# Nanobody mutants against a DUF1801 domain-containing protein

The target was a DUF1801 domain-containing protein from Gammaproteobacteria: MSNNRINSLLEDIRHQSEERYALVQALREMIASAGDDVTEEVKYGGFLFSSQRDFAGVFSYTRHVSVELSEGARLDDPHNVLEGGGKHRRHIKLQSLADIEQKQVGEYVRAAYRHQS

Starting nanobody, numbered sequentially rather than by an antibody scheme: QVQLVESGGGLVQAGGSLRLSCAASGSNAFLRAAGWYRQAPGKQRELVAAISIFGFTYYADSVKGRFTISRGNAKNTVYLQMNSLSVEDTAVYYCAARTELLVAPLTNEGIYNYWGQGTQVTVSS

Folding the sequences together gives this model.
Amino acid sequence: MSNNRINSLLEDIRHQSEERYALVQALREMIASAGDDVTEEVKYGGFLFSSQRDFAGVFSYTRHVSVELSEGARLDDPHNVLEGGGKHRRHIKLQSLADIEQKQVGEYVRAAYRHQS
Amino acid sequence: QVQLVESGGGLVQAGGSLRLSCAASGSNAFLRAAGWYRQAPGKQRELVAAISIFGFTYYADSVKGRFTISRGNAKNTVYLQMNSLSVEDTAVYYCAARTELLVAPLTNEGIYNYWGQGTQVTVSS
Repeated sequence: MSNNRINSLLEDIRHQSEERYALVQALREMIASAGDDVTEEVKYGGFLFSSQRDFAGVFSYTRHVSVELSEGARLDDPHNVLEGGGKHRRHIKLQSLADIEQKQVGEYVRAAYRHQS
Repeated sequence: QVQLVESGGGLVQAGGSLRLSCAASGSNAFLRAAGWYRQAPGKQRELVAAISIFGFTYYADSVKGRFTISRGNAKNTVYLQMNSLSVEDTAVYYCAARTELLVAPLTNEGIYNYWGQGTQVTVSS
């Protein structure tokens, strides 16, 4: 079931890094609270969030965690934290819990959620 | 561990305003999510508004545009500003909160593991 795959990926991440596990958990909590119609699944080696369609994802890499915004190219970037050059996707790189506030991740997640609804 | 105490209820005429406060105390009183529920006599308890530590909010359709949920800077206080009150808003209002991380929608009542004793709001015509 999807919860089994979520828990399995979480345990893999935790085994590699308690720090990245804590960051992944905080980001998952944030994105899930964006609306009451948000669903989550494991896809592409990360946590993908959707409501009407995919809007965000959380991906753990060796040295950082990324929040990926499925239509990030359409979002304003007032804090200059969006990376990527593709047609649709942008991401925000995070290395610590402090980056969530310092890079205003909540603002971008809220905008991404509203844009796809 | 955590105690929630509501204040600010009372009697108000229709069209008036009230501001409810909910103060959390005890060890680890940092609120990751909080909400206001209300229960009128003979009715089921319902979620009125909720707020996450990240500032995301939920409002019931019946209160949208009239009620505003907010939290204090220390993250141990939650407020409900209630404007344009009507008799249908008469109820006991309960503060509910969660202090531990949980990945779930704010509308899931099961995520709230601390509850206040309630404060009465009575709206007269």

All structures and effects on binding were computed, not measured.

1. Ala104→Ile enlarged a binder residue in CDR3 that only grazed the target's Ala32. The mutant ranked far worse than the starting design, which remained the baseline. It could not be placed reliably on the target, perhaps because there was too little room for a side chain as large as isoleucine.

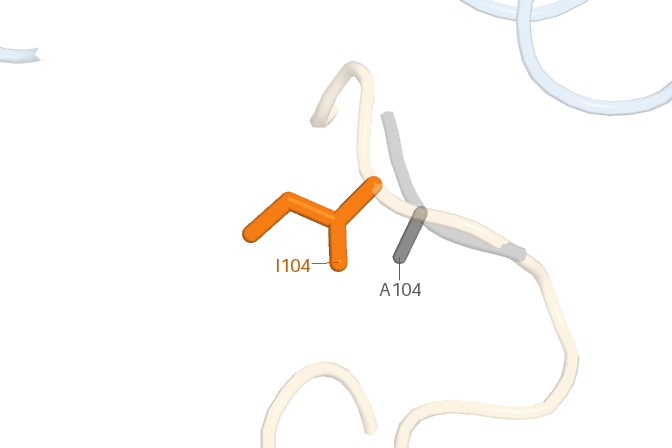
Ala104→Ile, with the old side chain in gray and the new one in orange; target residues are blue in close-ups, but none is near enough to appear here. Each close-up shows one of several predicted models, with close polar atoms joined by dashes; some don't hold up in repeat predictions, and the text doesn't count them.

2. Ser52→Tyr put an aromatic ring in CDR2, where the serine had made slight contact with the target's Ser33. By the model, this mutant was far less likely to bind, and it was dropped. No dependable pose emerged. The bulky ring probably could not fit against the target helix.

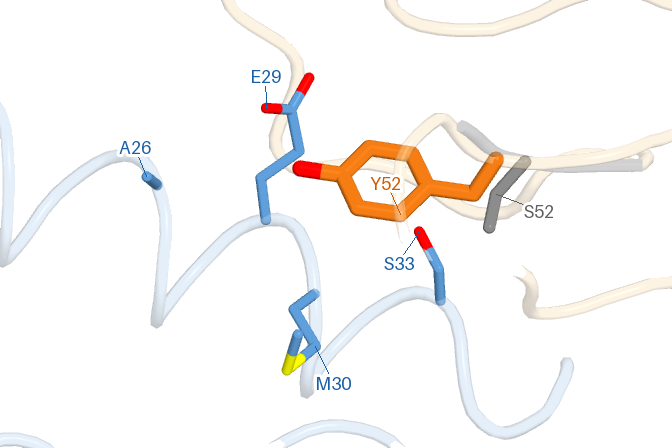
Ser52→Tyr with target residues Ala26, Glu29, Met30 and Ser33.

3. Tyr58→Thr shortened a CDR2 side chain that brushed Asp36, in a loop of the target. It ranked about level with the baseline and was not kept. Thr58 made no lasting contact with the target, which suggested that the tyrosine's light touch had contributed little.

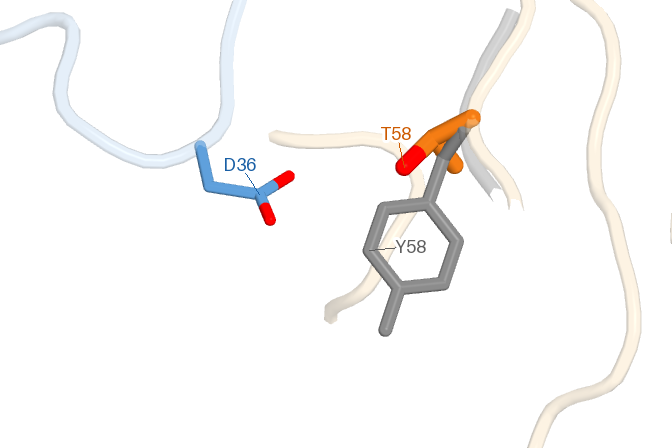
Tyr58→Thr with the target's Asp36.

4. Phe54→Thr replaced a CDR2 ring that lay against the target's Glu29 and Met30. The mutant scored far below the baseline and was set aside. It gave no convincing complex, probably because a small, polar threonine could not cover the methionine and the nonpolar stem of the glutamate as the ring had.

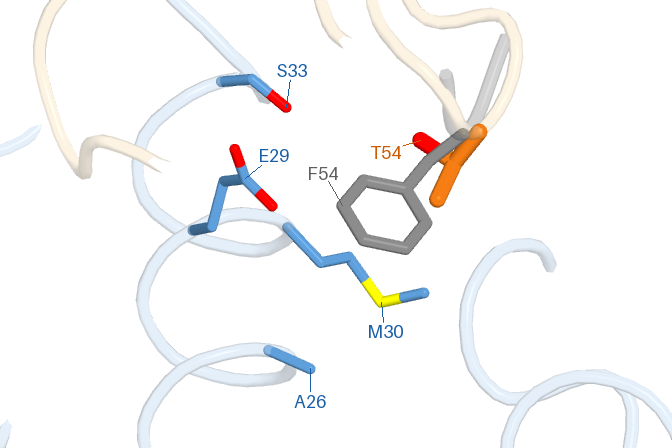
Phe54→Thr, laid onto the baseline's pose, with target residues Ala26, Glu29, Met30 and Ser33.

5. Tyr58→Lys exchanged the tyrosine that skimmed the target's Asp36 for a positively charged residue. The ranking hardly moved, and the baseline stood. Despite their opposite charges, Lys58 made only marginal contact with the aspartate, so the two apparently did not pair usefully in this design.

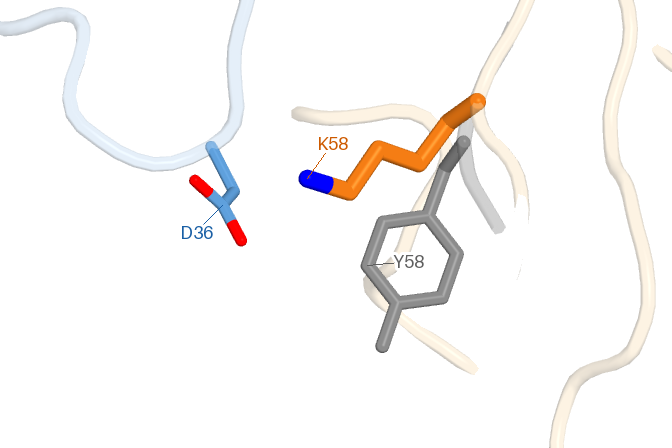
Tyr58→Lys with the target's Asp36.

6. Arg32→Lys, Phe54→Ser and Leu102→Arg changed all three CDRs at once. Arg32 had formed a salt bridge with the target's Glu29, Phe54 had rested on its Glu29 and Met30, and Leu102 had just reached that same glutamate. The combination ranked far lower and was discarded. With no reliable pose, the loss could not be assigned to one mutation, although mutant 4 suggested that removing the ring might have been enough.

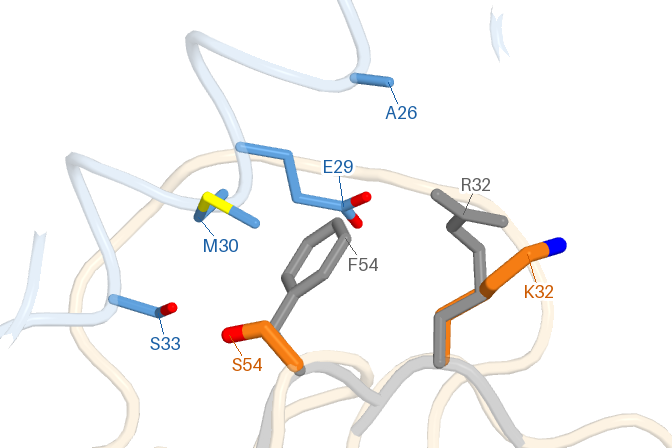
Phe54→Ser and Arg32→Lys, laid onto the baseline's pose, with target residues Ala26, Glu29, Met30 and Ser33.

7. Arg32→Lys, made alone, kept the charge of the CDR1 residue that paired with the target's Glu29. The mutation was expected to reduce affinity sharply and was not carried forward. The modelled complex was too uncertain to show contacts. Charge alone seemed insufficient here, and arginine's longer reach or its ability to donate several hydrogen bonds may have mattered.

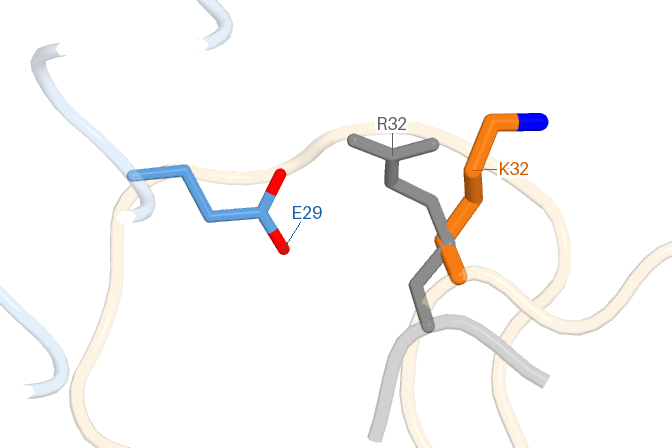
Arg32→Lys with the target's Glu29.

8. Thr107→Ser removed a methyl group from a CDR3 residue that sat against the target's Asp36. This mutant ranked higher and became the baseline. Ser107 formed a hydrogen bond to the aspartate, and the binder's Tyr58 now packed against it too. Losing the methyl may have let the hydroxyl turn toward the carboxylate.

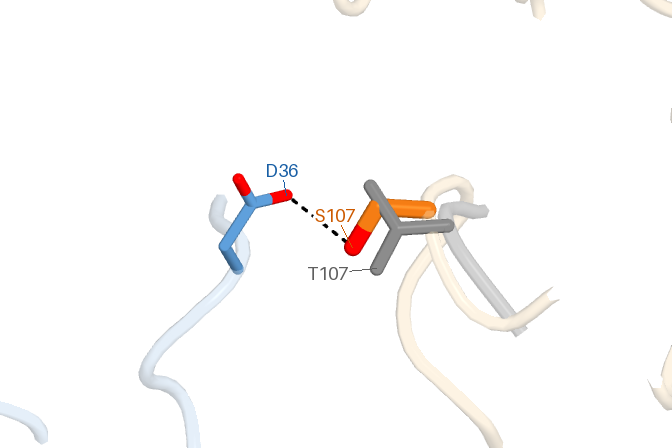
Thr107→Ser with the target's Asp36.

9. Ala104→Val added two methyl groups to a residue in light contact with the target's Ala32 and Ser33. Predicted affinity was essentially unchanged, so alanine stayed. Val104 touched the same pair just as lightly, while the binder's Leu106 lost its packing against the target's Ser33. The position seemed to accommodate valine but not the larger isoleucine, though the two were tried on different baselines.

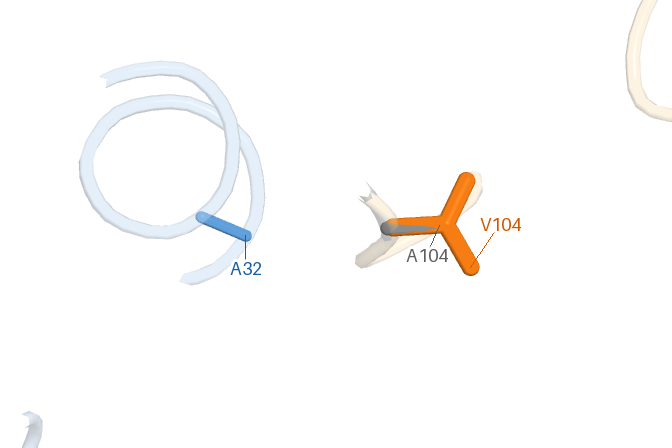
Ala104→Val with the target's Ala32.

10. Leu101→Ile moved the branch point of a CDR3 side chain that leaned on the target's Gln25 and Glu29. The mutant scored on a par with the baseline and was not adopted. Ile101 kept both contacts, suggesting that either nonpolar shape could cover this stretch of helix.

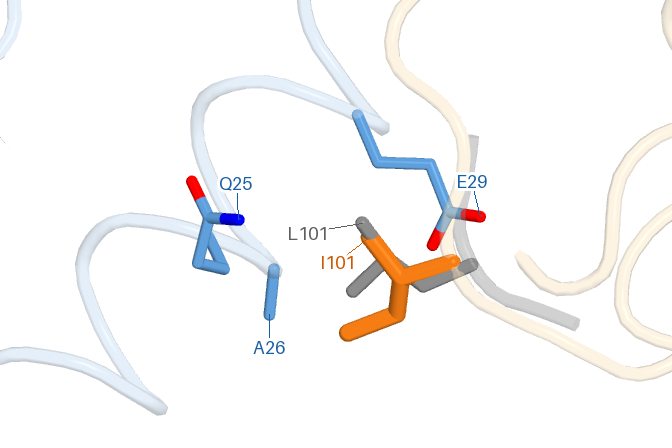
Leu101→Ile with target residues Gln25, Ala26 and Glu29.

11. Arg98→Lys altered the CDR3 residue that made the binder's other salt bridge to the target's Glu29. By the model, the mutant was more likely to bind, and it took over as the baseline. Lys98 preserved the bridge, although the binder's Leu102 lost a backbone hydrogen bond to the same glutamate. The slimmer lysine may have fitted more easily, but the contacts did not explain the gain.

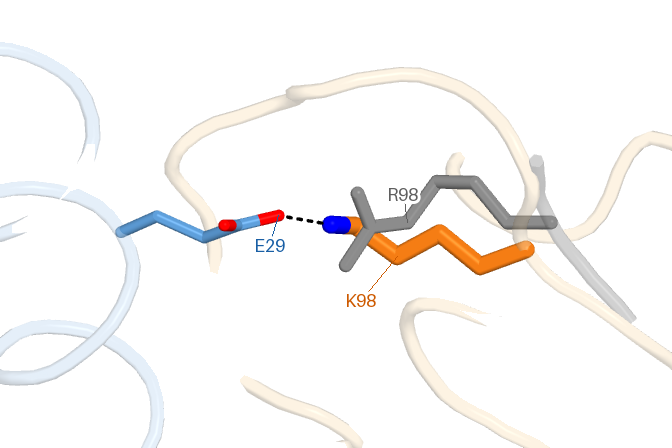
Arg98→Lys with the target's Glu29.

12. Asn113→Ala trimmed a CDR3 residue that had no consistent contact with the target. It ranked about the same as the baseline, which kept its asparagine. Ala113 did not engage the target either, so this side chain probably mattered little to the interface.

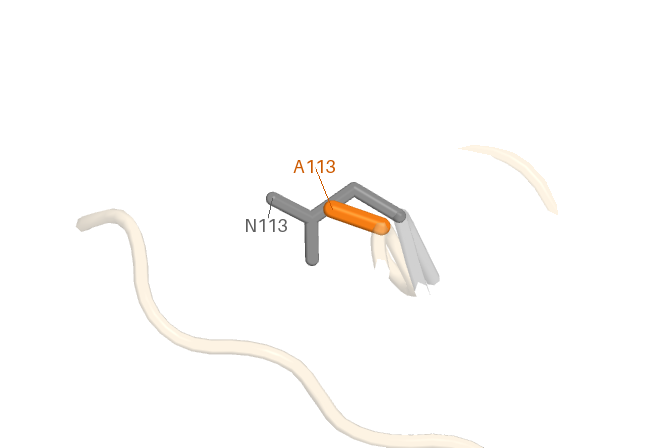
Asn113→Ala, with no target residue near enough to be drawn.

13. Ser52→Asn, Tyr58→Lys and Leu102→Val were made together. Tyr58 had packed against the target's Asp36, while Ser52 and Leu102 had only grazed its Ser33 and Glu29, respectively. The set was expected to enhance affinity, and all three mutations entered the baseline. Asn52 hydrogen-bonded to the target's Ser33, Lys58 formed a salt bridge with its Asp36, and Val102 remained in faint contact with its Glu29. The new polar contacts were a plausible cause, but no single mutation could be credited. Lys58 had made no difference in mutant 5, so any benefit from it may have depended on the other changes.

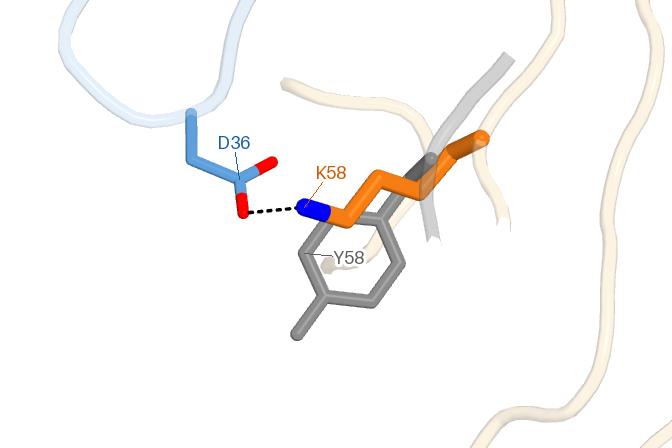
Tyr58→Lys with the target's Asp36.

14. Arg32→Tyr placed a neutral aromatic residue where arginine had bridged to the target's Glu29. The result ranked far below the baseline, and arginine was retained. No trustworthy pose was found. Tyrosine could offer a hydrogen bond but no charge pairing, which likely made it a poor partner for the glutamate.

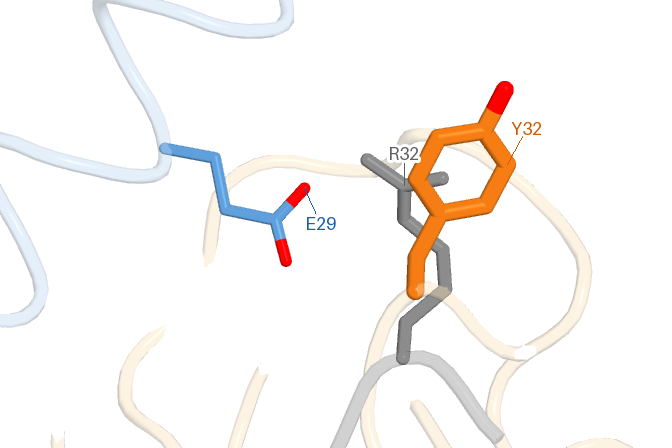
Arg32→Tyr with the target's Glu29.

15. Arg32→Leu, Phe54→Asn and Glu100→Val were combined. The binder's Arg32 had paired with the target's Glu29, which the binder's Glu100 only brushed. In this baseline, Phe54 lay against the target's Glu29, Met30 and Ile100 and made a backbone hydrogen bond to its Arg110. The mutant ranked far worse and was rejected. It took a different pose, with Leu32 against the target's Gln25 and Val100 making no stable contact. Asn54 rested on the target's Ala26 and Met30 and hydrogen-bonded to that alanine's backbone. Losing both the salt bridge and the ring probably undid the earlier arrangement, though the three effects could not be separated.

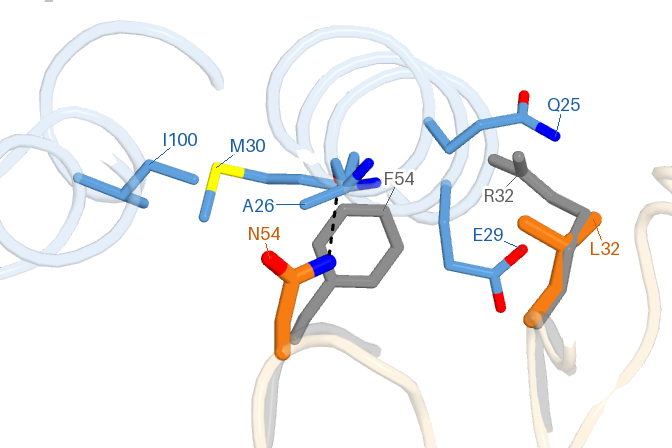
Phe54→Asn and Arg32→Leu, with the old binder laid onto the new pose, beside target residues Gln25, Ala26, Glu29, Met30 and Ile100.

The best design was mutant 13, which carried Ser52→Asn, Tyr58→Lys, Arg98→Lys, Leu102→Val and Thr107→Ser. It ranked far better than the start, and its interface was predicted with confidence.

Final sequence: QVQLVESGGGLVQAGGSLRLSCAASGSNAFLRAAGWYRQAPGKQRELVAAINIFGFTKYADSVKGRFTISRGNAKNTVYLQMNSLSVEDTAVYYCAAKTELVVAPLSNEGIYNYWGQGTQVTVSS

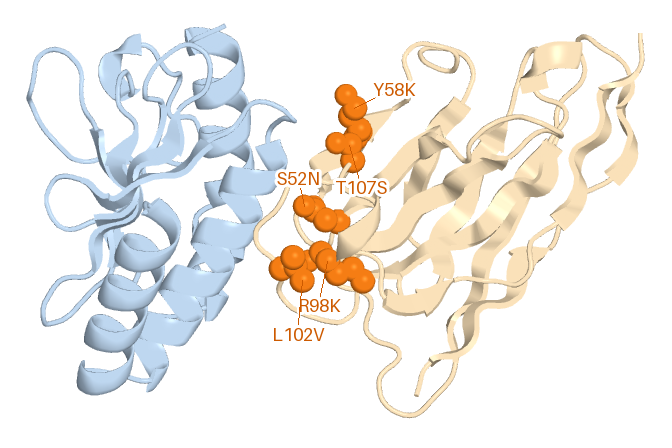
The final complex, with the target in pale blue, the binder in pale orange and the side chains that differ from the start as orange spheres.

Overall, the predictions favored a binder that paired with two acidic target residues and covered the helical surface nearby. The target's Glu29 was best served by arginine at binder position 32 and lysine at 98, so the same conservative swap had opposite effects at two positions facing one residue. At the target's Asp36, the favored design used a hydrogen bond from Ser107 and a salt bridge from Lys58, while its Asn52 hydrogen-bonded to the target's Ser33. Support for Lys58 and Asn52 came only from a combined mutant.

For packing, the predictions favored keeping the binder's aromatic Phe54 over the target's Met30. The binder's Phe56 lay against target residues Met30, Ser33, Ala34, Gly106, Val109 and Arg110, and the binder's Val103, Pro105 and Leu106 added nonpolar contact, but none of these four was varied. Either leucine or isoleucine suited binder position 101. The changes to avoid in the binder, by the model, were replacing Arg32, even with lysine, exchanging Phe54 for a small polar residue, and adding as much bulk as tyrosine at 52 or isoleucine at 104.